# Mutating a minibinder against a methyltransferase small domain-containing protein

The target was a methyltransferase small domain-containing protein, with this sequence: MPSLNDPRLDVLVSLGNWLRGQDYRFVTVTPATHERVNARPENRMARDLAGIFGWSRAFAGESLPADWLTLLAGADLIRREADGWRSQVRVSSLGEQLFVHSAFPTLAADAVFFGPDTYRFDRLIRSHLASSDPARIRRAADIGCGAGPGAIRIAMACPDAEVHGLDINPAALDLARVNAALAGVGNLTLARSDLLSQAPGRFDLIVANPPYLLDASERAYRHGGGMLGAGLSLAIVDAALERLEAGGSLLLYTGVAMVEGGDPFLARIRERLASREWDWDYQELDPDVFAEELDSPAYREAERIAVVGLRVTRSA

The starting design was a 64-residue minibinder: MTEEEALARVDEIFAEIAEELREEIEAPGPGESLQAQAYRIYNVYYKMNYAKNETKRAVEKYFS

A model of the two together, with the target as the first chain:
Amino acid sequence: MPSLNDPRLDVLVSLGNWLRGQDYRFVTVTPATHERVNARPENRMARDLAGIFGWSRAFAGESLPADWLTLLAGADLIRREADGWRSQVRVSSLGEQLFVHSAFPTLAADAVFFGPDTYRFDRLIRSHLASSDPARIRRAADIGCGAGPGAIRIAMACPDAEVHGLDINPAALDLARVNAALAGVGNLTLARSDLLSQAPGRFDLIVANPPYLLDASERAYRHGGGMLGAGLSLAIVDAALERLEAGGSLLLYTGVAMVEGGDPFLARIRERLASREWDWDYQELDPDVFAEELDSPAYREAERIAVVGLRVTRSA
Amino acid sequence: MTEEEALARVDEIFAEIAEELREEIEAPGPGESLQAQAYRIYNVYYKMNYAKNETKRAVEKYFS
């Protein structure tokens, strides 16, 4: 059995394989749904593996085989609480694969997010791969790869490709290593990187699912601030436009704050892609998500947050 | 104080705190990349929303 040379990560790979053998499934819901469902009195304690590793519920020690309880506790992957134990990770289904990611609530500074956006991002990638020749993808990158679902999807679909999973968060890269092992992919290189800085050369496919952040960057952008005036999503677009091979594509999945009935992100995209060099497609994948985010000052001017998919292909 | 009034007051308190801290939250750290900044800001607002929702749930429990 291959080792990741890290006892905690090796335990996580063993856990994922064991859960697969138990026919484990869990679909990660929004935080609001998670809170509502867990607030029901009957859900205070976990009653099954999904309660433990999906819903992040407290559980009695007897809910796990004794050897698993000992192994997970020794690896600091479960912690004692006043009325039982709680898992320090979640495990979620995406297609036939399991992905380890951060426990709910995702309060740690280095928390690794995996949620409904991850499923829609996967669909965006799968749709592109279905409409293209995967054999033409020789080099690919996932910017802000998190627990690796985008990078691993590409690595599985394009086994001859060199796939780069890039993130600034070492905790994310550790989980991506676990998830790559669970998926059995061998063509994925994981690296700590600011955007594409640590992955030289050009790419046939670049994918990204950055966090929903339009706040400070968008306000500074409207006032013409340099780096502060370009949001992370726009910075990803700019980096990708310099790094695509001829015929290569960027797939960007991001949230967009809609203001005064308009789409200010689309306006910035039109300016950048106003050349015949770029063939592109922009779709609102969901017109209204994350109502609770509108309570934050970052989105005070927004009427809604949409989820968009942007595909940009460099002309051959 | 009614349950509705208590819940509205929780919303007001968290909105006031968020607005008072906005500039501090959104200020970039020394040498902070755009990815690091985005993650940090998102995480802070996530924590604030989580705390607000947990407080509202406690209020609802008190009035039940």

All structures and binding changes described here were computed, and none was observed in an experiment.

The binder's second helix made most of the starting contacts, running from a hydrophobic patch at target Ile168, Leu195 and Leu232, past Pro211 and Phe113, to the loop around Leu107 and the acidic Glu35 and Asp295. Its first helix lay near target Pro297 and Arg300. Each mutant was built on the best design so far and compared with it.

## N49A

For the N49A mutant, predicted affinity stayed about level with that of the starting design. Binder Asn49, in the second helix, had only grazed target Glu293, and alanine made no lasting contact, so there was probably little to lose. The mutation was not kept.

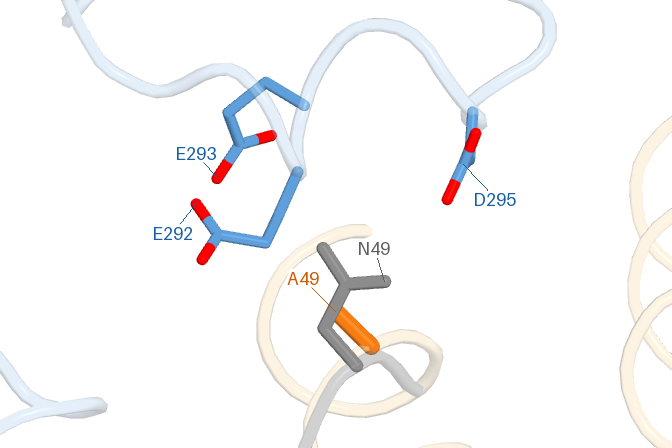
N49A near target Glu292, Glu293 and Asp295, with the old side chain in gray, the new one in orange and target residues in blue. These views use one predicted model apiece and draw its polar contacts as dashes; only those that persist from model to model count as bonds in the text.

## Q35M

The Q35M mutant performed better than the starting design in the predictions. Binder Gln35, in the second helix, had rested against target Ile168, Leu195 and Leu232 and hydrogen-bonded to the Leu195 backbone. Methionine gave up that bond but kept the packing and extended it to target Asp194. A flexible, nonpolar side chain plausibly suited this greasy patch better than an amide. Q35M was carried forward.

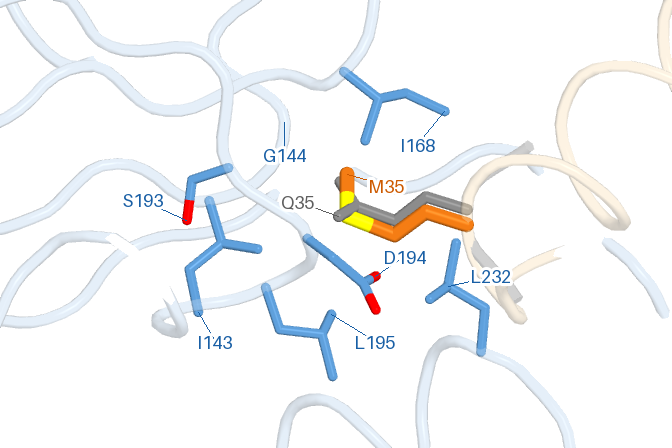
Q35M among target Ile168, Asp194, Leu195 and Leu232.

## K52S

Taken on its own, K52S appeared to disfavor predicted binding strongly. Binder Lys52, farther along the second helix, had formed a salt bridge with target Asp295, which a short, neutral serine could not replace. That loss was a likely cause, although the mutant could not be placed reliably on the target. Lys52 stayed.

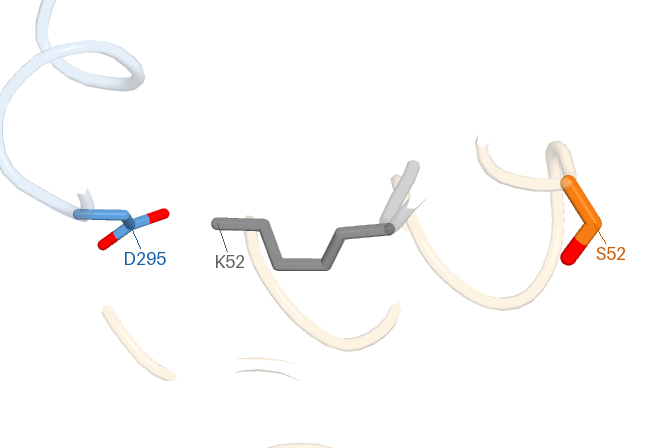
K52S beside target Asp295, with the mutant laid onto the earlier design's pose.

## R57H

The R57H mutant was predicted to bind much like the best design so far. Binder Arg57, in the second helix, had made a salt bridge with target Glu35, whereas histidine simply leaned against that residue. This charge pair seemed dispensable, a reminder that salt bridges differ in value. With no gain, Arg57 remained.

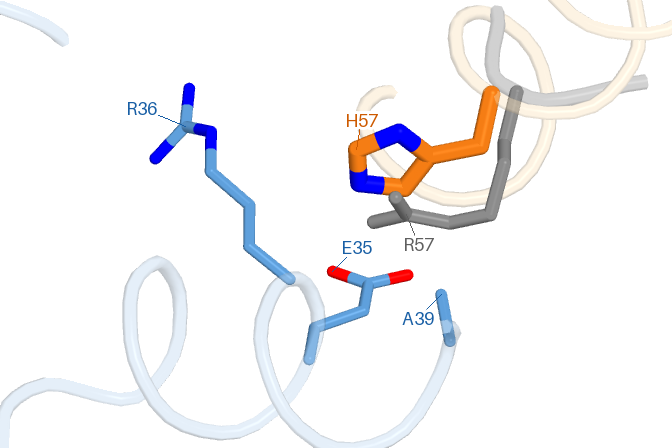
R57H near target Glu35, Arg36 and Ala39.

## E26Q and K52E

With E26Q and K52E together, computed affinity fell far below that of the best design so far. Binder Glu26, in the first helix, had only brushed target Ala216, Arg219 and Ala298, while K52E reversed the charge facing target Asp295. Given the K52S result, the reversal was the likelier culprit, but the mutations were not separated and no dependable bound structure emerged. Both were dropped.

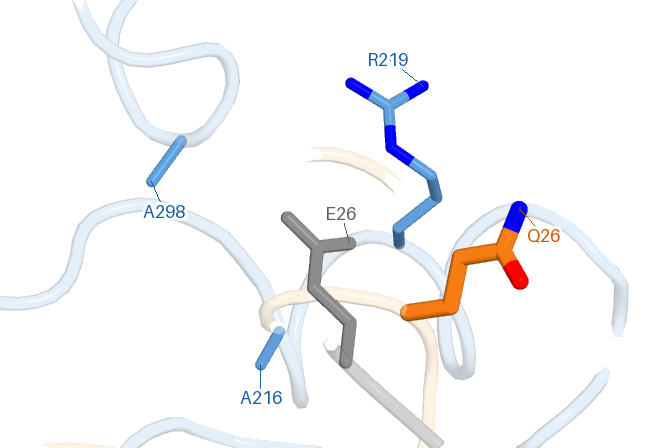
E26Q near target Ala216, Arg219 and Ala298, overlaid on the earlier design's pose.

## M35E and Y39S

The mutant combining M35E and Y39S was predicted to perform far worse than the best design so far, and its placement was uncertain. Binder Met35 had occupied the hydrophobic patch, while Tyr39, a turn away, had contacted target Ile168 and Pro211 and hydrogen-bonded to Asp167. Burying a carboxylate near target Asp194 could have been costly, as could losing the aromatic ring. Neither mutation was kept.

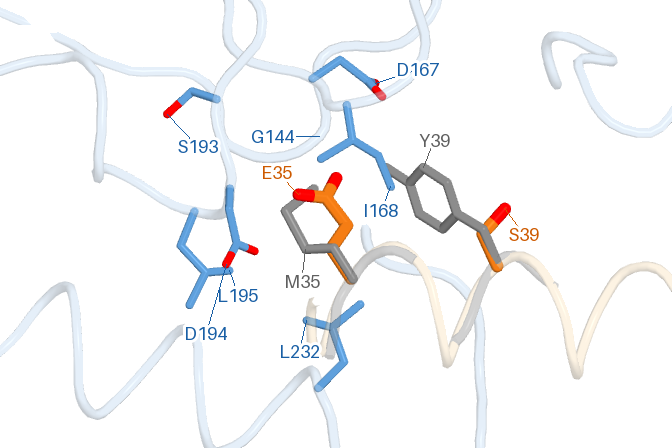
M35E and Y39S near target Asp167, Ile168, Asp194 and Leu195, overlaid on the earlier design's pose.

## Y42R

By itself, Y42R appeared to favor binding in the model. In the best design so far, binder Tyr42 in the second helix had lain against target Pro211, and arginine reached both Pro211 and Phe113. Its long chain and cationic tip may have suited the aromatic neighbor. Elsewhere, binder Tyr46 gained a hydrogen bond to the backbone of target Thr106, and binder Lys47 lost one to that of target Leu107. Y42R joined Q35M.

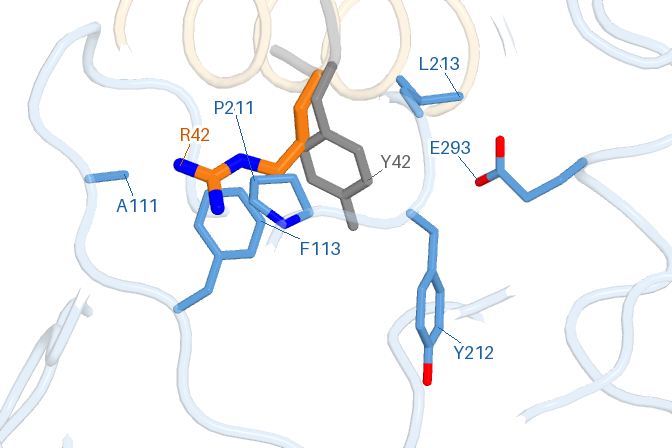
Y42R beside target Phe113, Pro211 and Glu293.

## A38V and Y50L

The mutant carrying A38V and Y50L was a weaker predicted binder than the best design so far. Both changes lay in the second helix. Valine traded alanine's contact with target Leu214 for Pro211 and Leu232. Leucine kept tyrosine's contact with target Pro105 and added Phe104, but lost Glu35 and Leu107. Binder Tyr39 also lost its hydrogen bond to target Asp167. The losses may have outweighed the gains, though this pair alone could not show which mutation was responsible. Both were set aside.

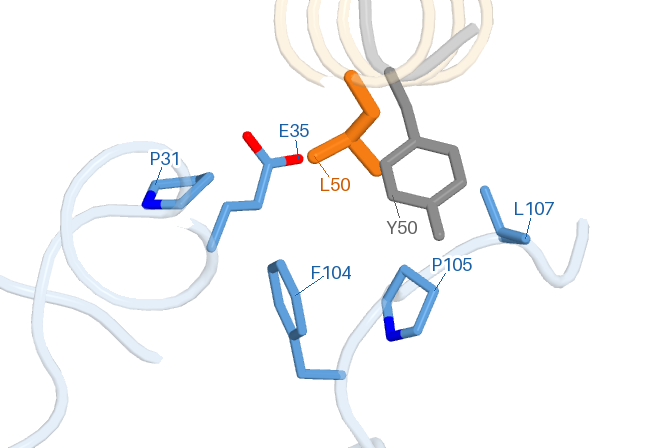
Y50L among target Glu35, Phe104, Pro105 and Leu107.

## K47A and N53R

For the K47A and N53R double mutant, predicted affinity rose above that of the best design so far. In the second helix, binder Asn53 had scarcely reached target Glu35 and Glu292. Arginine formed salt bridges with both and also met target Pro31 and Ala32. Alanine at binder position 47 gave up most of lysine's contact with target Leu107. The new charge pairs offered the readiest explanation, but neither mutation was tested alone. Both were carried forward.

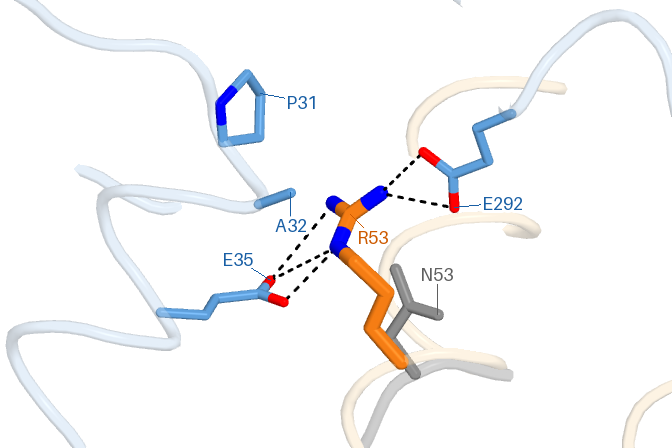
N53R with target Pro31, Ala32, Glu35 and Glu292.

## Y46E

Against the target, the Y46E mutant was computed to perform worse than the best design so far. Binder Tyr46, in the second helix, had nestled among target Pro31, Thr106, Leu107 and Phe113, hydrogen-bonding to the side chain and backbone of Thr106. Glutamate kept only the Phe113 contact and brought a negative charge near target Glu293. Lost packing and repulsion probably both mattered. Tyr46 stayed.

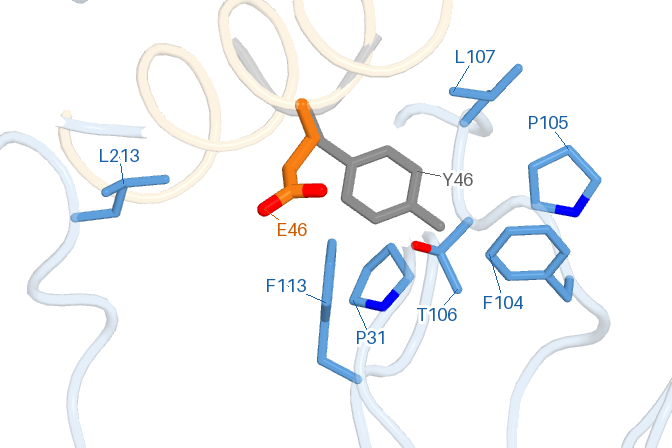
Y46E among target Pro31, Thr106, Leu107 and Phe113.

## A38V

Taken on its own, A38V appeared roughly neutral for predicted binding. Binder Ala38 had made only glancing contacts, and valine settled against target Pro211, Leu213 and Leu232, while binder Tyr45 lost its contact with target Leu214. This pointed toward Y50L as the cause of the earlier pair's decline, although the surrounding design had since changed. Ala38 was retained.

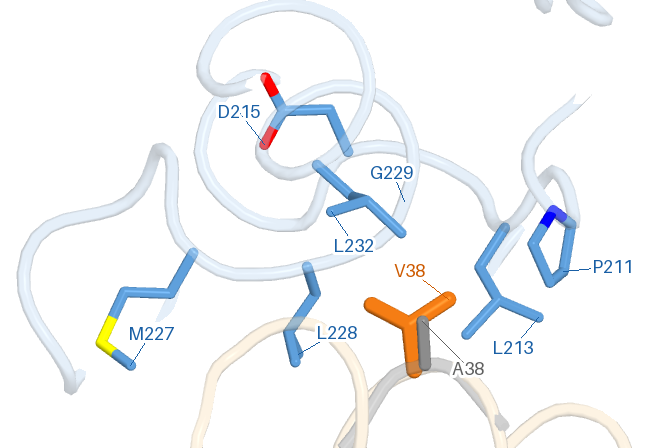
A38V near target Pro211, Leu213 and Leu232.

## R42I

The R42I mutant was a far weaker predicted binder than the best design so far. Isoleucine still touched target Pro211 but no longer reached Phe113. Binder Asn49 and Arg53 also lost packing against target Glu292 and Pro31, respectively. Since tyrosine had been workable here and arginine better, the position seemed to need reach that a short, branched side chain lacked. Arg42 remained.

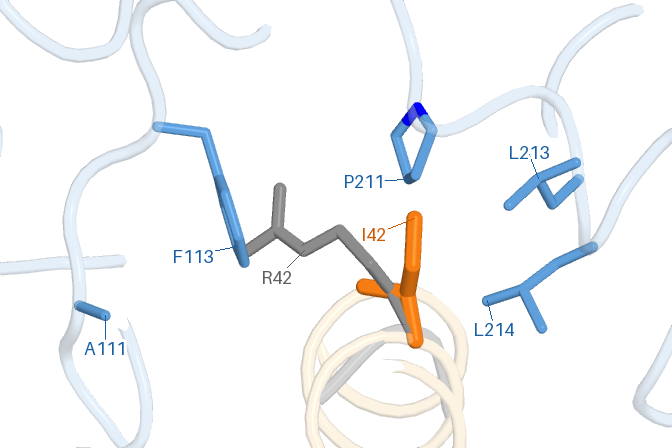
R42I beside target Phe113, Pro211 and Leu213.

## M35G

For the M35G mutant, modelled affinity dropped steeply relative to the best design so far. Glycine kept only faint contact with target Ile168 and Leu232, vacating the patch that methionine had covered, and binder Tyr39 lost its hold on target Asp167. The missing side chain was the likely cause, and glycine may also have loosened the helix. Met35 stayed.

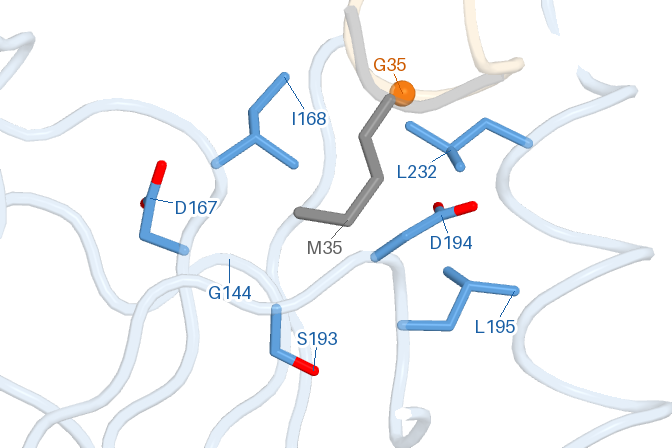
M35G among target Asp167, Ile168, Leu195 and Leu232.

## E26D

The E26D mutant performed about on par with the best design so far in the predictions. Binder Glu26 by now formed a salt bridge with target Arg219. The shorter aspartate preserved it and added packing there, but sat close to the like charge of target Asp215, so small effects may have cancelled. The mutation was not adopted.

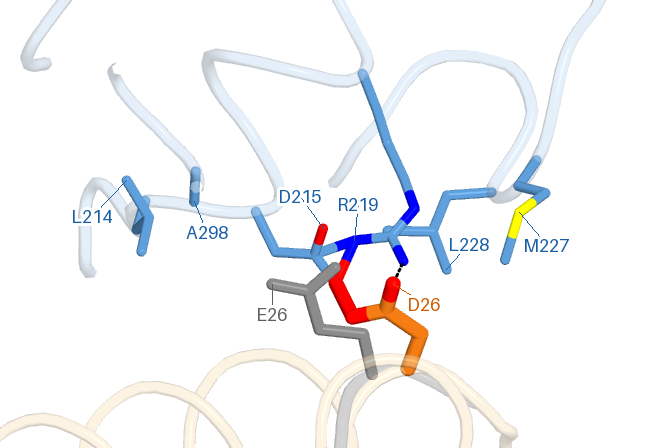
E26D near target Asp215 and Arg219.

## E19D

In isolation, E19D appeared to make little difference to computed binding. In the first helix, binder Glu19 had rested on target Pro297. Aspartate instead formed a salt bridge with target Arg300, while binder Arg22 took up contact with Pro297. The exchange seemed about even, and Glu19 was retained.

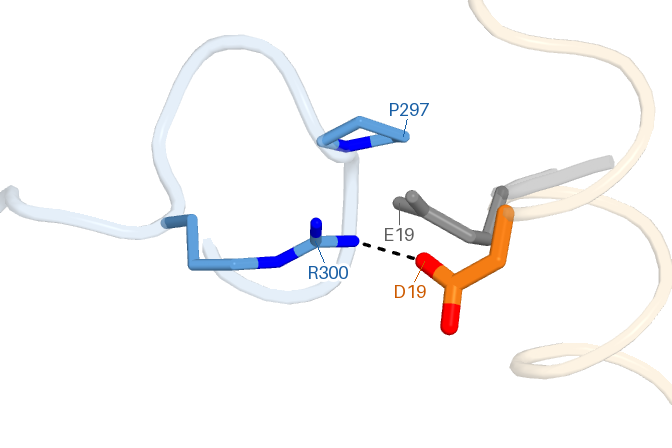
E19D beside target Pro297 and Arg300.

## A18Q

The A18Q mutant was essentially no different from the best design so far in predicted binding. Glutamine, in the first helix, kept alanine's contact with target Pro297 and added a hydrogen bond to Ser296. Such a bond may merely have replaced one to water. Ala18 stayed.

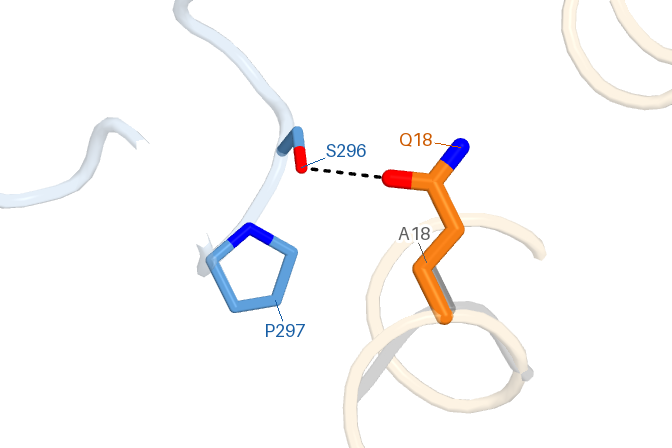
A18Q beside target Ser296 and Pro297.

## The final design and what the target wanted

The best design overall carried Q35M, Y42R, K47A and N53R: MTEEEALARVDEIFAEIAEELREEIEAPGPGESLMAQAYRIRNVYYAMNYAKRETKRAVEKYFS

It was predicted to bind far better than the starting design, and its interface was modelled with confidence.

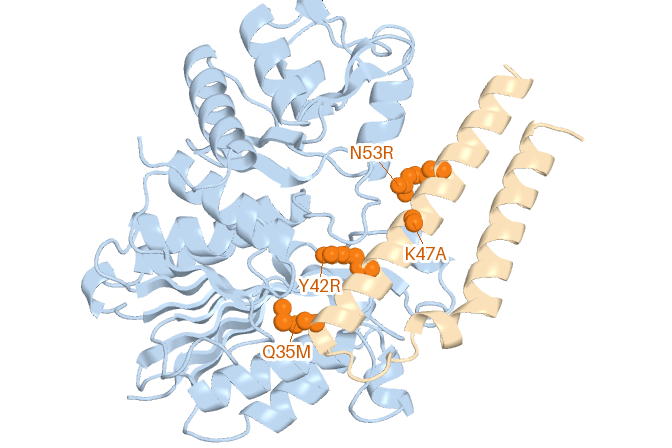
The final complex, with the target in pale blue, the binder in pale orange and side chains that differ from the start as orange spheres.

The predictions favored an interface carried by the binder's second helix. They preferred a long, nonpolar side chain at position 35 for the patch around target Leu195, and arginine at 42, spanning target Pro211 and Phe113. Tyrosine suited binder position 46, combining packing with hydrogen bonds to target Thr106. Binder Tyr39 and Tyr50 also seemed worth keeping, though each was changed only alongside another residue.

Toward the target's acidic residues, the predictions favored positive charge: binder Lys52 for Asp295, and probably binder Arg53, tested only with K47A, for Glu35 and Glu292. The single substitutions tried at binder positions 18, 19, 26, 38, 49 and 57 mattered little, even when they added contacts. The predictions argued against stripping the side chain from 35, shortening 42, removing the positive charge at 52, or placing an acid at 46 and, less certainly, at 35 or 52.